Antibody Fv variants against a DUF86 domain-containing protein

The target is a DUF86 domain-containing protein from Burkholderiales.

Target sequence: MSERLPKHLDDALYAARLALRFLDGKALEEYLSDELLRSAVERQVEIVGEACRLALDDSSQLRERLPDSAKAVAMRNRLAHGYDTVDHALVFTTVTKNFPPLVGGLERELAALS

Starting Fv, numbered sequentially along each chain: VH: EVQLQQSGPELVKPGASVKMSCKASGYIGRWYDDHWVKQKPGQGLEWIGYIDTYDGYTKYNEKFKGKATLTSDKSSSTAYMELSSLTSEDSAVYYCARRVGEIYWGQGTLVTVSA VL: DIVMTQSPATLSVTPGDRVSLSCRASQSINNNLHWYRQKSHESPRLLIKYANELASGIPSRFSGSGSGSDFTLSINSVEPEDVGVYYCQNNLQTSWTFGSGTKLEIK

Computed backbone of the complex, before any changes:
Amino acid sequence: MSERLPKHLDDALYAARLALRFLDGKALEEYLSDELLRSAVERQVEIVGEACRLALDDSSQLRERLPDSAKAVAMRNRLAHGYDTVDHALVFTTVTKNFPPLVGGLERELAALS
Amino acid sequence: EVQLQQSGPELVKPGASVKMSCKASGYIGRWYDDHWVKQKPGQGLEWIGYIDTYDGYTKYNEKFKGKATLTSDKSSSTAYMELSSLTSEDSAVYYCARRVGEIYWGQGTLVTVSA
Amino acid sequence: DIVMTQSPATLSVTPGDRVSLSCRASQSINNNLHWYRQKSHESPRLLIKYANELASGIPSRFSGSGSGSDFTLSINSVEPEDVGVYYCQNNLQTSWTFGSGTKLEIK
Repeated sequence: MSERLPKHLDDALYAARLALRFLDGKALEEYLSDELLRSAVERQVEIVGEACRLALDDSSQLRERLPDSAKAVAMRNRLAHGYDTVDHALVFTTVTKNFPPLVGGLERELAALS
Repeated sequence: EVQLQQSGPELVKPGASVKMSCKASGYIGRWYDDHWVKQKPGQGLEWIGYIDTYDGYTKYNEKFKGKATLTSDKSSSTAYMELSSLTSEDSAVYYCARRVGEIYWGQGTLVTVSA
Repeated sequence: DIVMTQSPATLSVTPGDRVSLSCRASQSINNNLHWYRQKSHESPRLLIKYANELASGIPSRFSGSGSGSDFTLSINSVEPEDVGVYYCQNNLQTSWTFGSGTKLEIK
């Protein structure tokens, strides 16, 4: 087990929790109309995706145990490729639908490493 | 497996305050969310608020702002809720619920406010 | 706030029956819906997480379905121990909201 794996899982976990906190109580329409909120969420989504990618590089079997990690990586790739037409509704859905179970999975993986 | 043990029942007078605890046993991870829920006899579940043990961030149901105060001692894995200015409307069972991977519930603390 | 509406309020059944409990959210919560059973004088117990995932230690006769705003908890063969009140919970927001509950009784 790489010494870096716990760090990657921690980084993903914290960023995912921050994205969810930023969106807490926000409707899709509020998210779509607030550039500051979108920028804050996108930054956290990028961190989650990169940290998940690095974690999967260190332990490919995590993909089966963290099924939402692949969606986080994919969303980060869309953001990192400079898409001028970022689907903001898809970012919102990725966070609201996929991050809650991802957080739970990351918590379980970190508990297992302790 | 995670088990949450809440402090014992409280019989208190109107106007007083009460502080209850919720302590975990078993392994639960580095940091977690502790939620608190009120249930009056024969009634449904009412969310009070939560505390994020990573950075101490709290959020309260507007109905309970000024009534409930949530704190946490991460070193002992213990969450606390203080209820102030008690009235008969505060008589209820209060549950803690810890979210880490899954959601684990304590057994509840009965608070009875009686003149 | 997202309002969770459960129906029916009370459901009386015979052991062995297949039953379905409904939960409707006032706006889409995707799959962020949990189901609990609360037996008399006990704390709530998580049955289904994220609309359709069975929680640890819960019998396979329980299942959940739905997404968006309409959700169903199914028990494919009710047992006497299933008596209690069933709550749905919106988990989309950190501010939890619960439905008013469905009381399951045995005739």

All structures and binding outcomes here are computed, and none has been measured.

According to the prediction, the heavy-chain R30→K + Y57→D variant binds far worse than the starting design. Originally, R30 forms a salt bridge with target D10 and Y57 rests against target R21. The variant cannot be placed reliably on the target, so its contacts are unknown and neither replacement can be singled out.

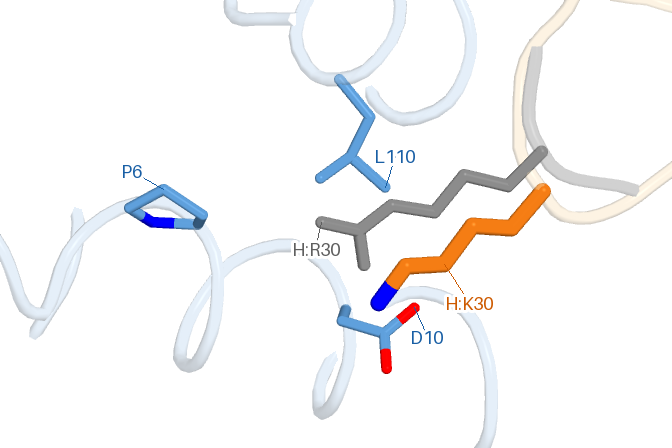
Heavy-chain R30→K near target P6, D10 and L110, with the old side chain gray, the new one orange and target residues blue. These views use one predicted model apiece and draw its polar contacts as dashes; some don't hold up in repeat predictions, and the text doesn't count them.

The predicted outcome of heavy-chain D33→W + Y54→F is a large loss. In the starting design, D33 pairs with target R17 and Y54 lies against target Y14. Tryptophan removes a complementary charge and adds bulk, which may crowd the site, but again no dependable pose emerges.

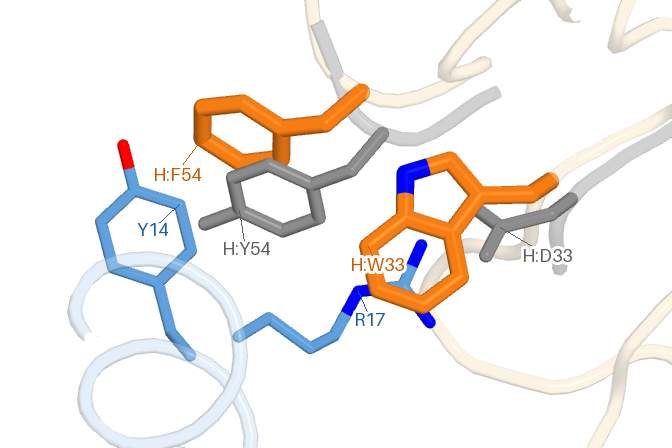
Heavy-chain D33→W + Y54→F overlaid on the earlier pose, with target Y14 and R17.

For heavy-chain D33→T + V100→G, the computed verdict is improved binding, and this variant becomes the current lead. Threonine gives up the salt bridge to target R17 and only grazes it, while glycine drops a marginal contact with target E107. Elsewhere, light-chain E53 gains a salt bridge to target R108 and light-chain Y50 meets target G104, although heavy-chain G101 and light-chain N30 lose contacts. The replacements may help indirectly, by letting the loops settle differently.

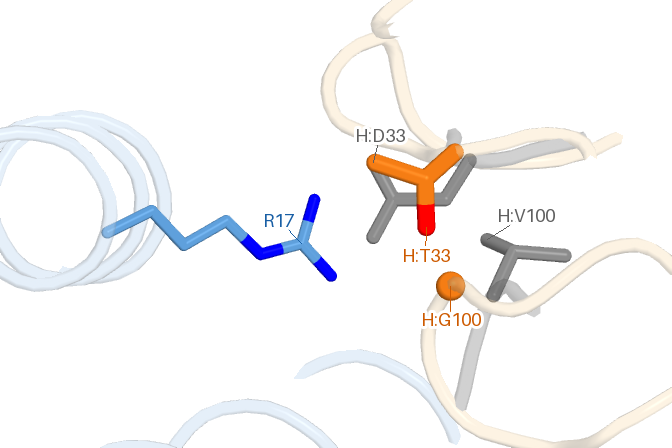
Heavy-chain D33→T + V100→G with target R17, the old binder overlaid on the new pose.

Calculations indicate that heavy-chain Y54→K + light-chain N32→F favors complex formation, and both join the current lead. Lysine keeps the packing against target Y14 and adds a salt bridge to target D10. Where asparagine only brushed target P100, phenylalanine covers target P101 and G104, a patch well suited to a flat ring. The pose shifts, bringing light-chain L92 onto target P100 and P101 and taking heavy-chain R30 off target D10. Either replacement could account for the gain.

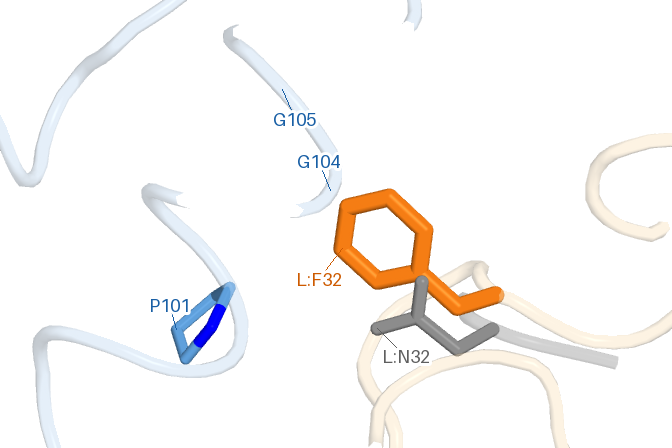
Light-chain N32→F with target P101, G104 and G105, the old binder overlaid on the new pose.

Heavy-chain T33→L + light-chain Y50→R severely compromises predicted affinity. Leucine trades a faint contact with target R17 for packing against target E107, and the pose moves. Y50 had leaned on target R108, whereas arginine finds no stable partner, plausibly because the two positive charges repel.

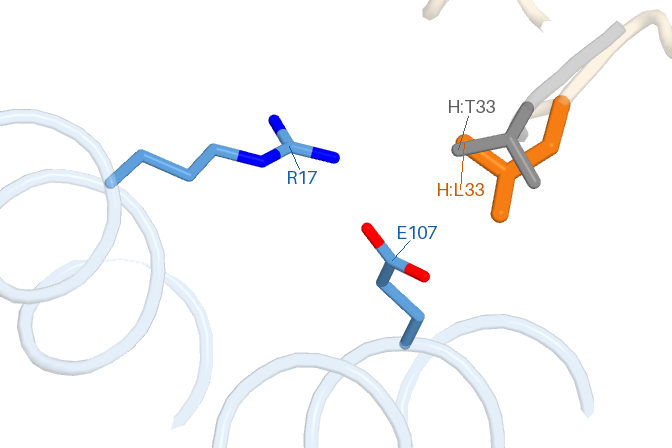
Heavy-chain T33→L with target R17 and E107, the old binder overlaid on the new pose.

The heavy-chain K54→R variant is predicted to bind better than the current lead and takes its place. Like lysine, arginine pairs with target D10 and lies against target Y14. The gains appear nearby: heavy-chain R30 recovers its bridge to target D10, and heavy-chain W31 adds a backbone hydrogen bond to target R17 and packing against target E107. The broader guanidinium group may support a better fit of the neighboring loop.

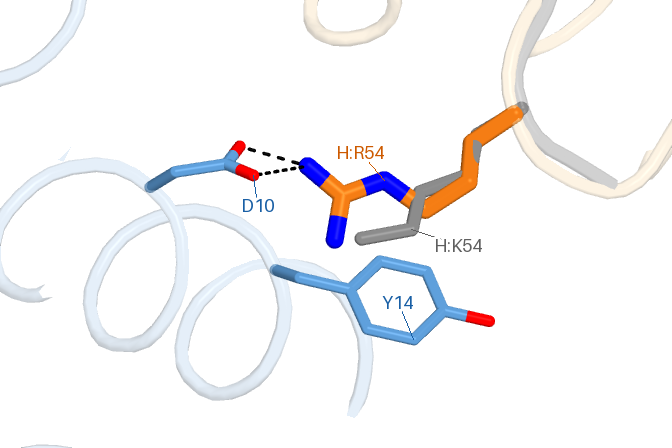
Heavy-chain K54→R with target D10 and Y14.

The modelled outcome of light-chain F32→M is a loss. Methionine retains target P101 but not G104, and light-chain L92 also loses target P101. A flexible chain seems to cover this patch less well than a ring.

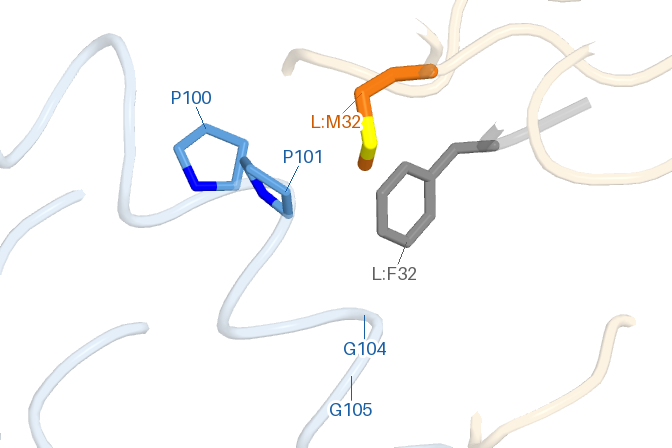
Light-chain F32→M with target P100, P101, G104 and G105.

For heavy-chain Y32→F + R54→K, the computed verdict is weaker binding. Either ring at position 32 only skims target R17. Lysine stays against target Y14 but here misses target D10, and the contacts that heavy-chain R30 and W31 gained with R54 disappear. This points to the return to lysine as the likely cause.

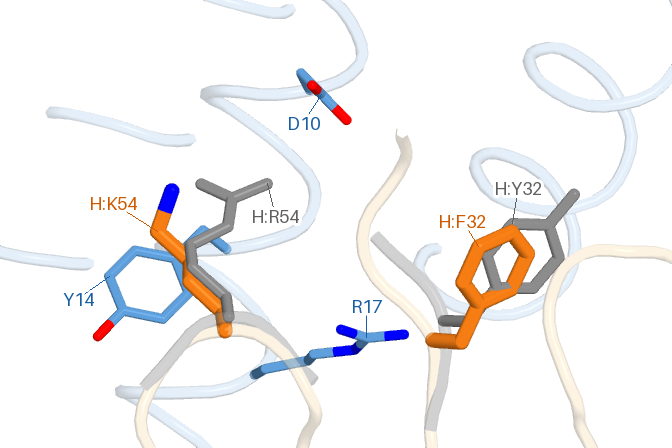
Heavy-chain Y32→F + R54→K with target D10, Y14 and R17.

Calculations indicate that heavy-chain Y32→F + G101→P strongly disfavors complex formation. Position 32 again keeps its slight contact with target R17. Glycine sits lightly by target E107, R108 and A111; proline presses on A111, while heavy-chain W31 loses target E107, L110 and A111. Proline's bulk or rigid backbone may dislodge the tryptophan.

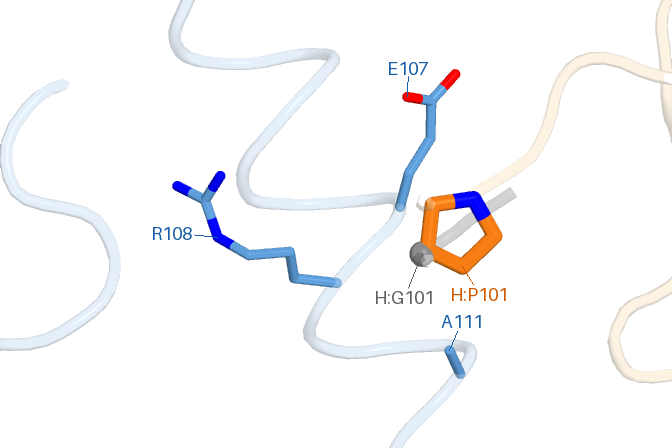
Heavy-chain G101→P with target E107, R108 and A111.

Heavy-chain R54→K + light-chain N30→Q lowers predicted affinity. Glutamine makes fuller contact with target P101 than asparagine does, but heavy-chain positions 54 and 30 both lose their salt bridges to target D10. The extra packing apparently fails to compensate.

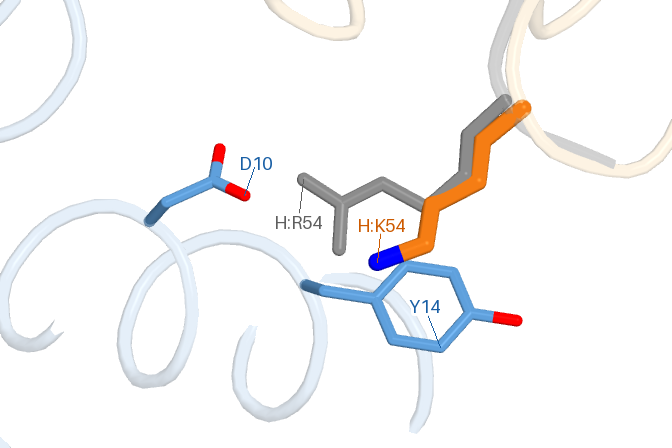
Heavy-chain R54→K beside target D10 and Y14.

According to the prediction, the heavy-chain Y32→E + R99→F variant binds about as well as the current lead, which is retained. Glutamate loses a marginal contact with target R17. Phenylalanine preserves arginine's packing against target E107 without the salt bridge, suggesting that this charge pair is dispensable, at least in this combination.

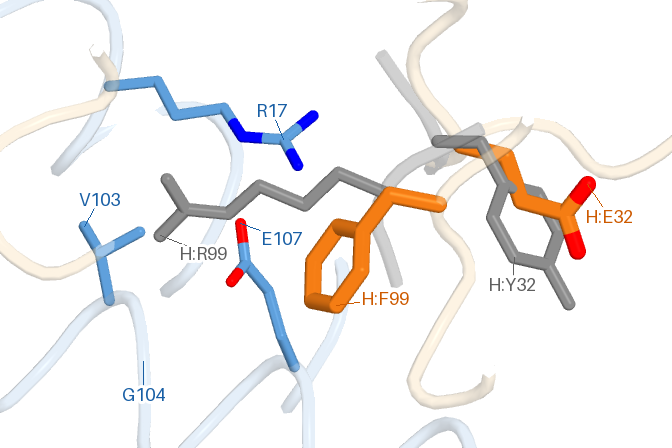
Heavy-chain Y32→E + R99→F with target R17, V103, G104 and E107.

The predicted outcome of heavy-chain W31→Y is poorer engagement. Tryptophan spans target L13, E107, L110 and A111, whereas tyrosine lies only against target L13, Y14 and R17. Salt bridges from heavy-chain R30 to target D10 and from heavy-chain D52 to target R17 also vanish. The smaller ring appears unable to reach both helical stretches.

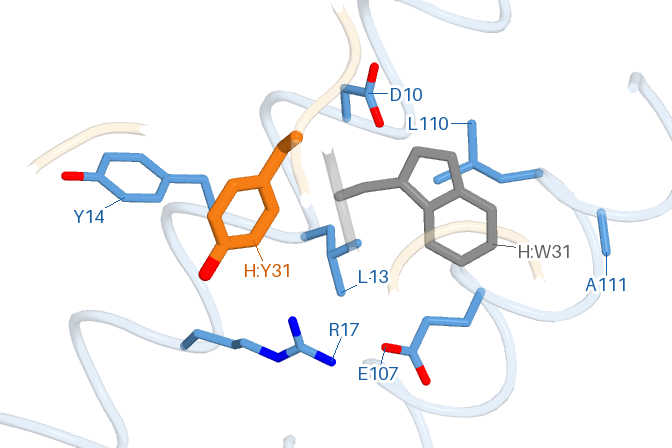
Heavy-chain W31→Y with target L13, Y14, R17, E107, L110 and A111.

For heavy-chain R54→K + E102→D, the computed verdict is worsened binding. Aspartate just reaches target A111, where glutamate had no lasting contact. Lysine again lacks the bridge to target D10, as does heavy-chain R30, and heavy-chain W31 leaves target E107 and L110. The pattern resembles the other returns to lysine.

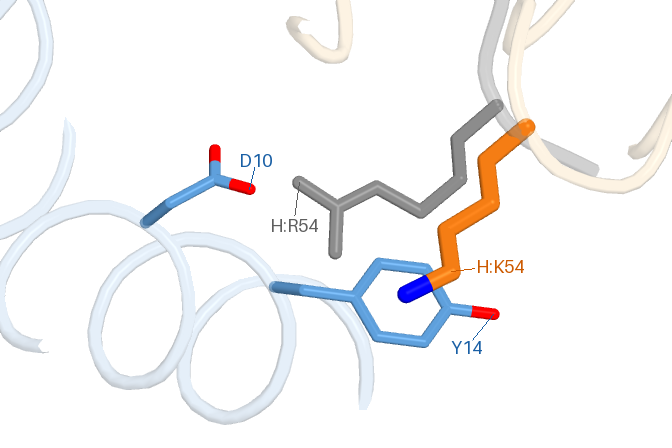
Heavy-chain R54→K with target D10 and Y14.

Calculations indicate that light-chain F32→A + L92→E heavily disfavors the complex. Together, F32 and L92 cover target P100, P101 and G104, and neither new residue holds a contact. The pose shifts and heavy-chain W31 loses several interactions. Alanine is probably too small for this nonpolar patch, and glutamate too polar.

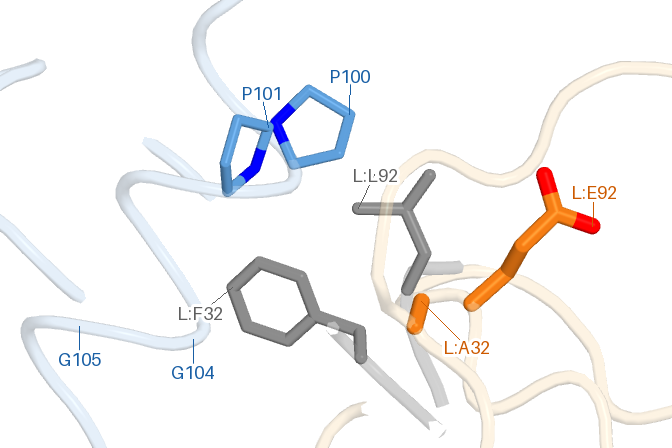
Light-chain F32→A + L92→E with target P100, P101, G104 and G105.

Heavy-chain D52→E + G101→R sharply reduces expected affinity. Aspartate bridges target R17 and R21, but the longer glutamate keeps only R21. Arginine replaces glycine's light contacts with packing against target L110, and in the shifted pose heavy-chain W31 loses target L13, E107 and L110. As with proline, a larger residue at 101 may compete with the tryptophan for space.

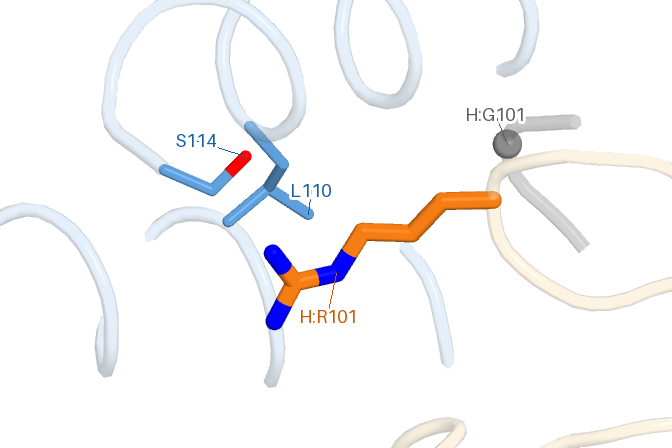
Heavy-chain G101→R with target L110 and S114, the old binder overlaid on the new pose.

The best design overall carries heavy-chain D33→T + Y54→R + V100→G and light-chain N32→F. It is predicted to bind far better than the start, with a confidently modelled interface.

Final sequence: VH: EVQLQQSGPELVKPGASVKMSCKASGYIGRWYTDHWVKQKPGQGLEWIGYIDTRDGYTKYNEKFKGKATLTSDKSSSTAYMELSSLTSEDSAVYYCARRGGEIYWGQGTLVTVSA VL: DIVMTQSPATLSVTPGDRVSLSCRASQSINNFLHWYRQKSHESPRLLIKYANELASGIPSRFSGSGSGSDFTLSINSVEPEDVGVYYCQNNLQTSWTFGSGTKLEIK

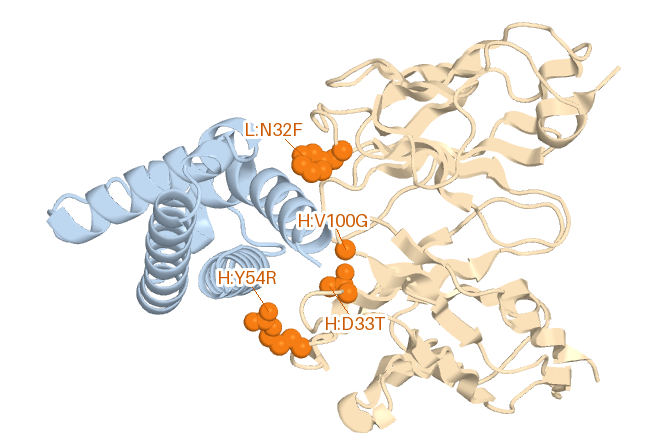
The final complex, with the target pale blue, the binder pale orange and side chains that differ from the start as orange spheres.

The predictions favor arginine at heavy-chain 54 against target D10 and Y14, tryptophan at heavy-chain 31 between target L13 and L110, and phenylalanine at light-chain 32 over target P101 and G104. Single replacements support all three. Less direct evidence favors a nonpolar light-chain L92 on the target prolines and light-chain Y50 against target R108. Complementary charges complete the modelled interface: heavy-chain R30 with target D10, heavy-chain D52 with target R17 and R21, heavy-chain D55 with target R21, heavy-chain K59 with target D24, and light-chain E53 with target R108.

The predictions argue against shrinking heavy-chain W31 or light-chain F32, or exchanging heavy-chain R54 for lysine. Paired replacements also suggest avoiding bulk at heavy-chain 33 and 101, positive charge facing target R108, and negative charge on the target's proline patch.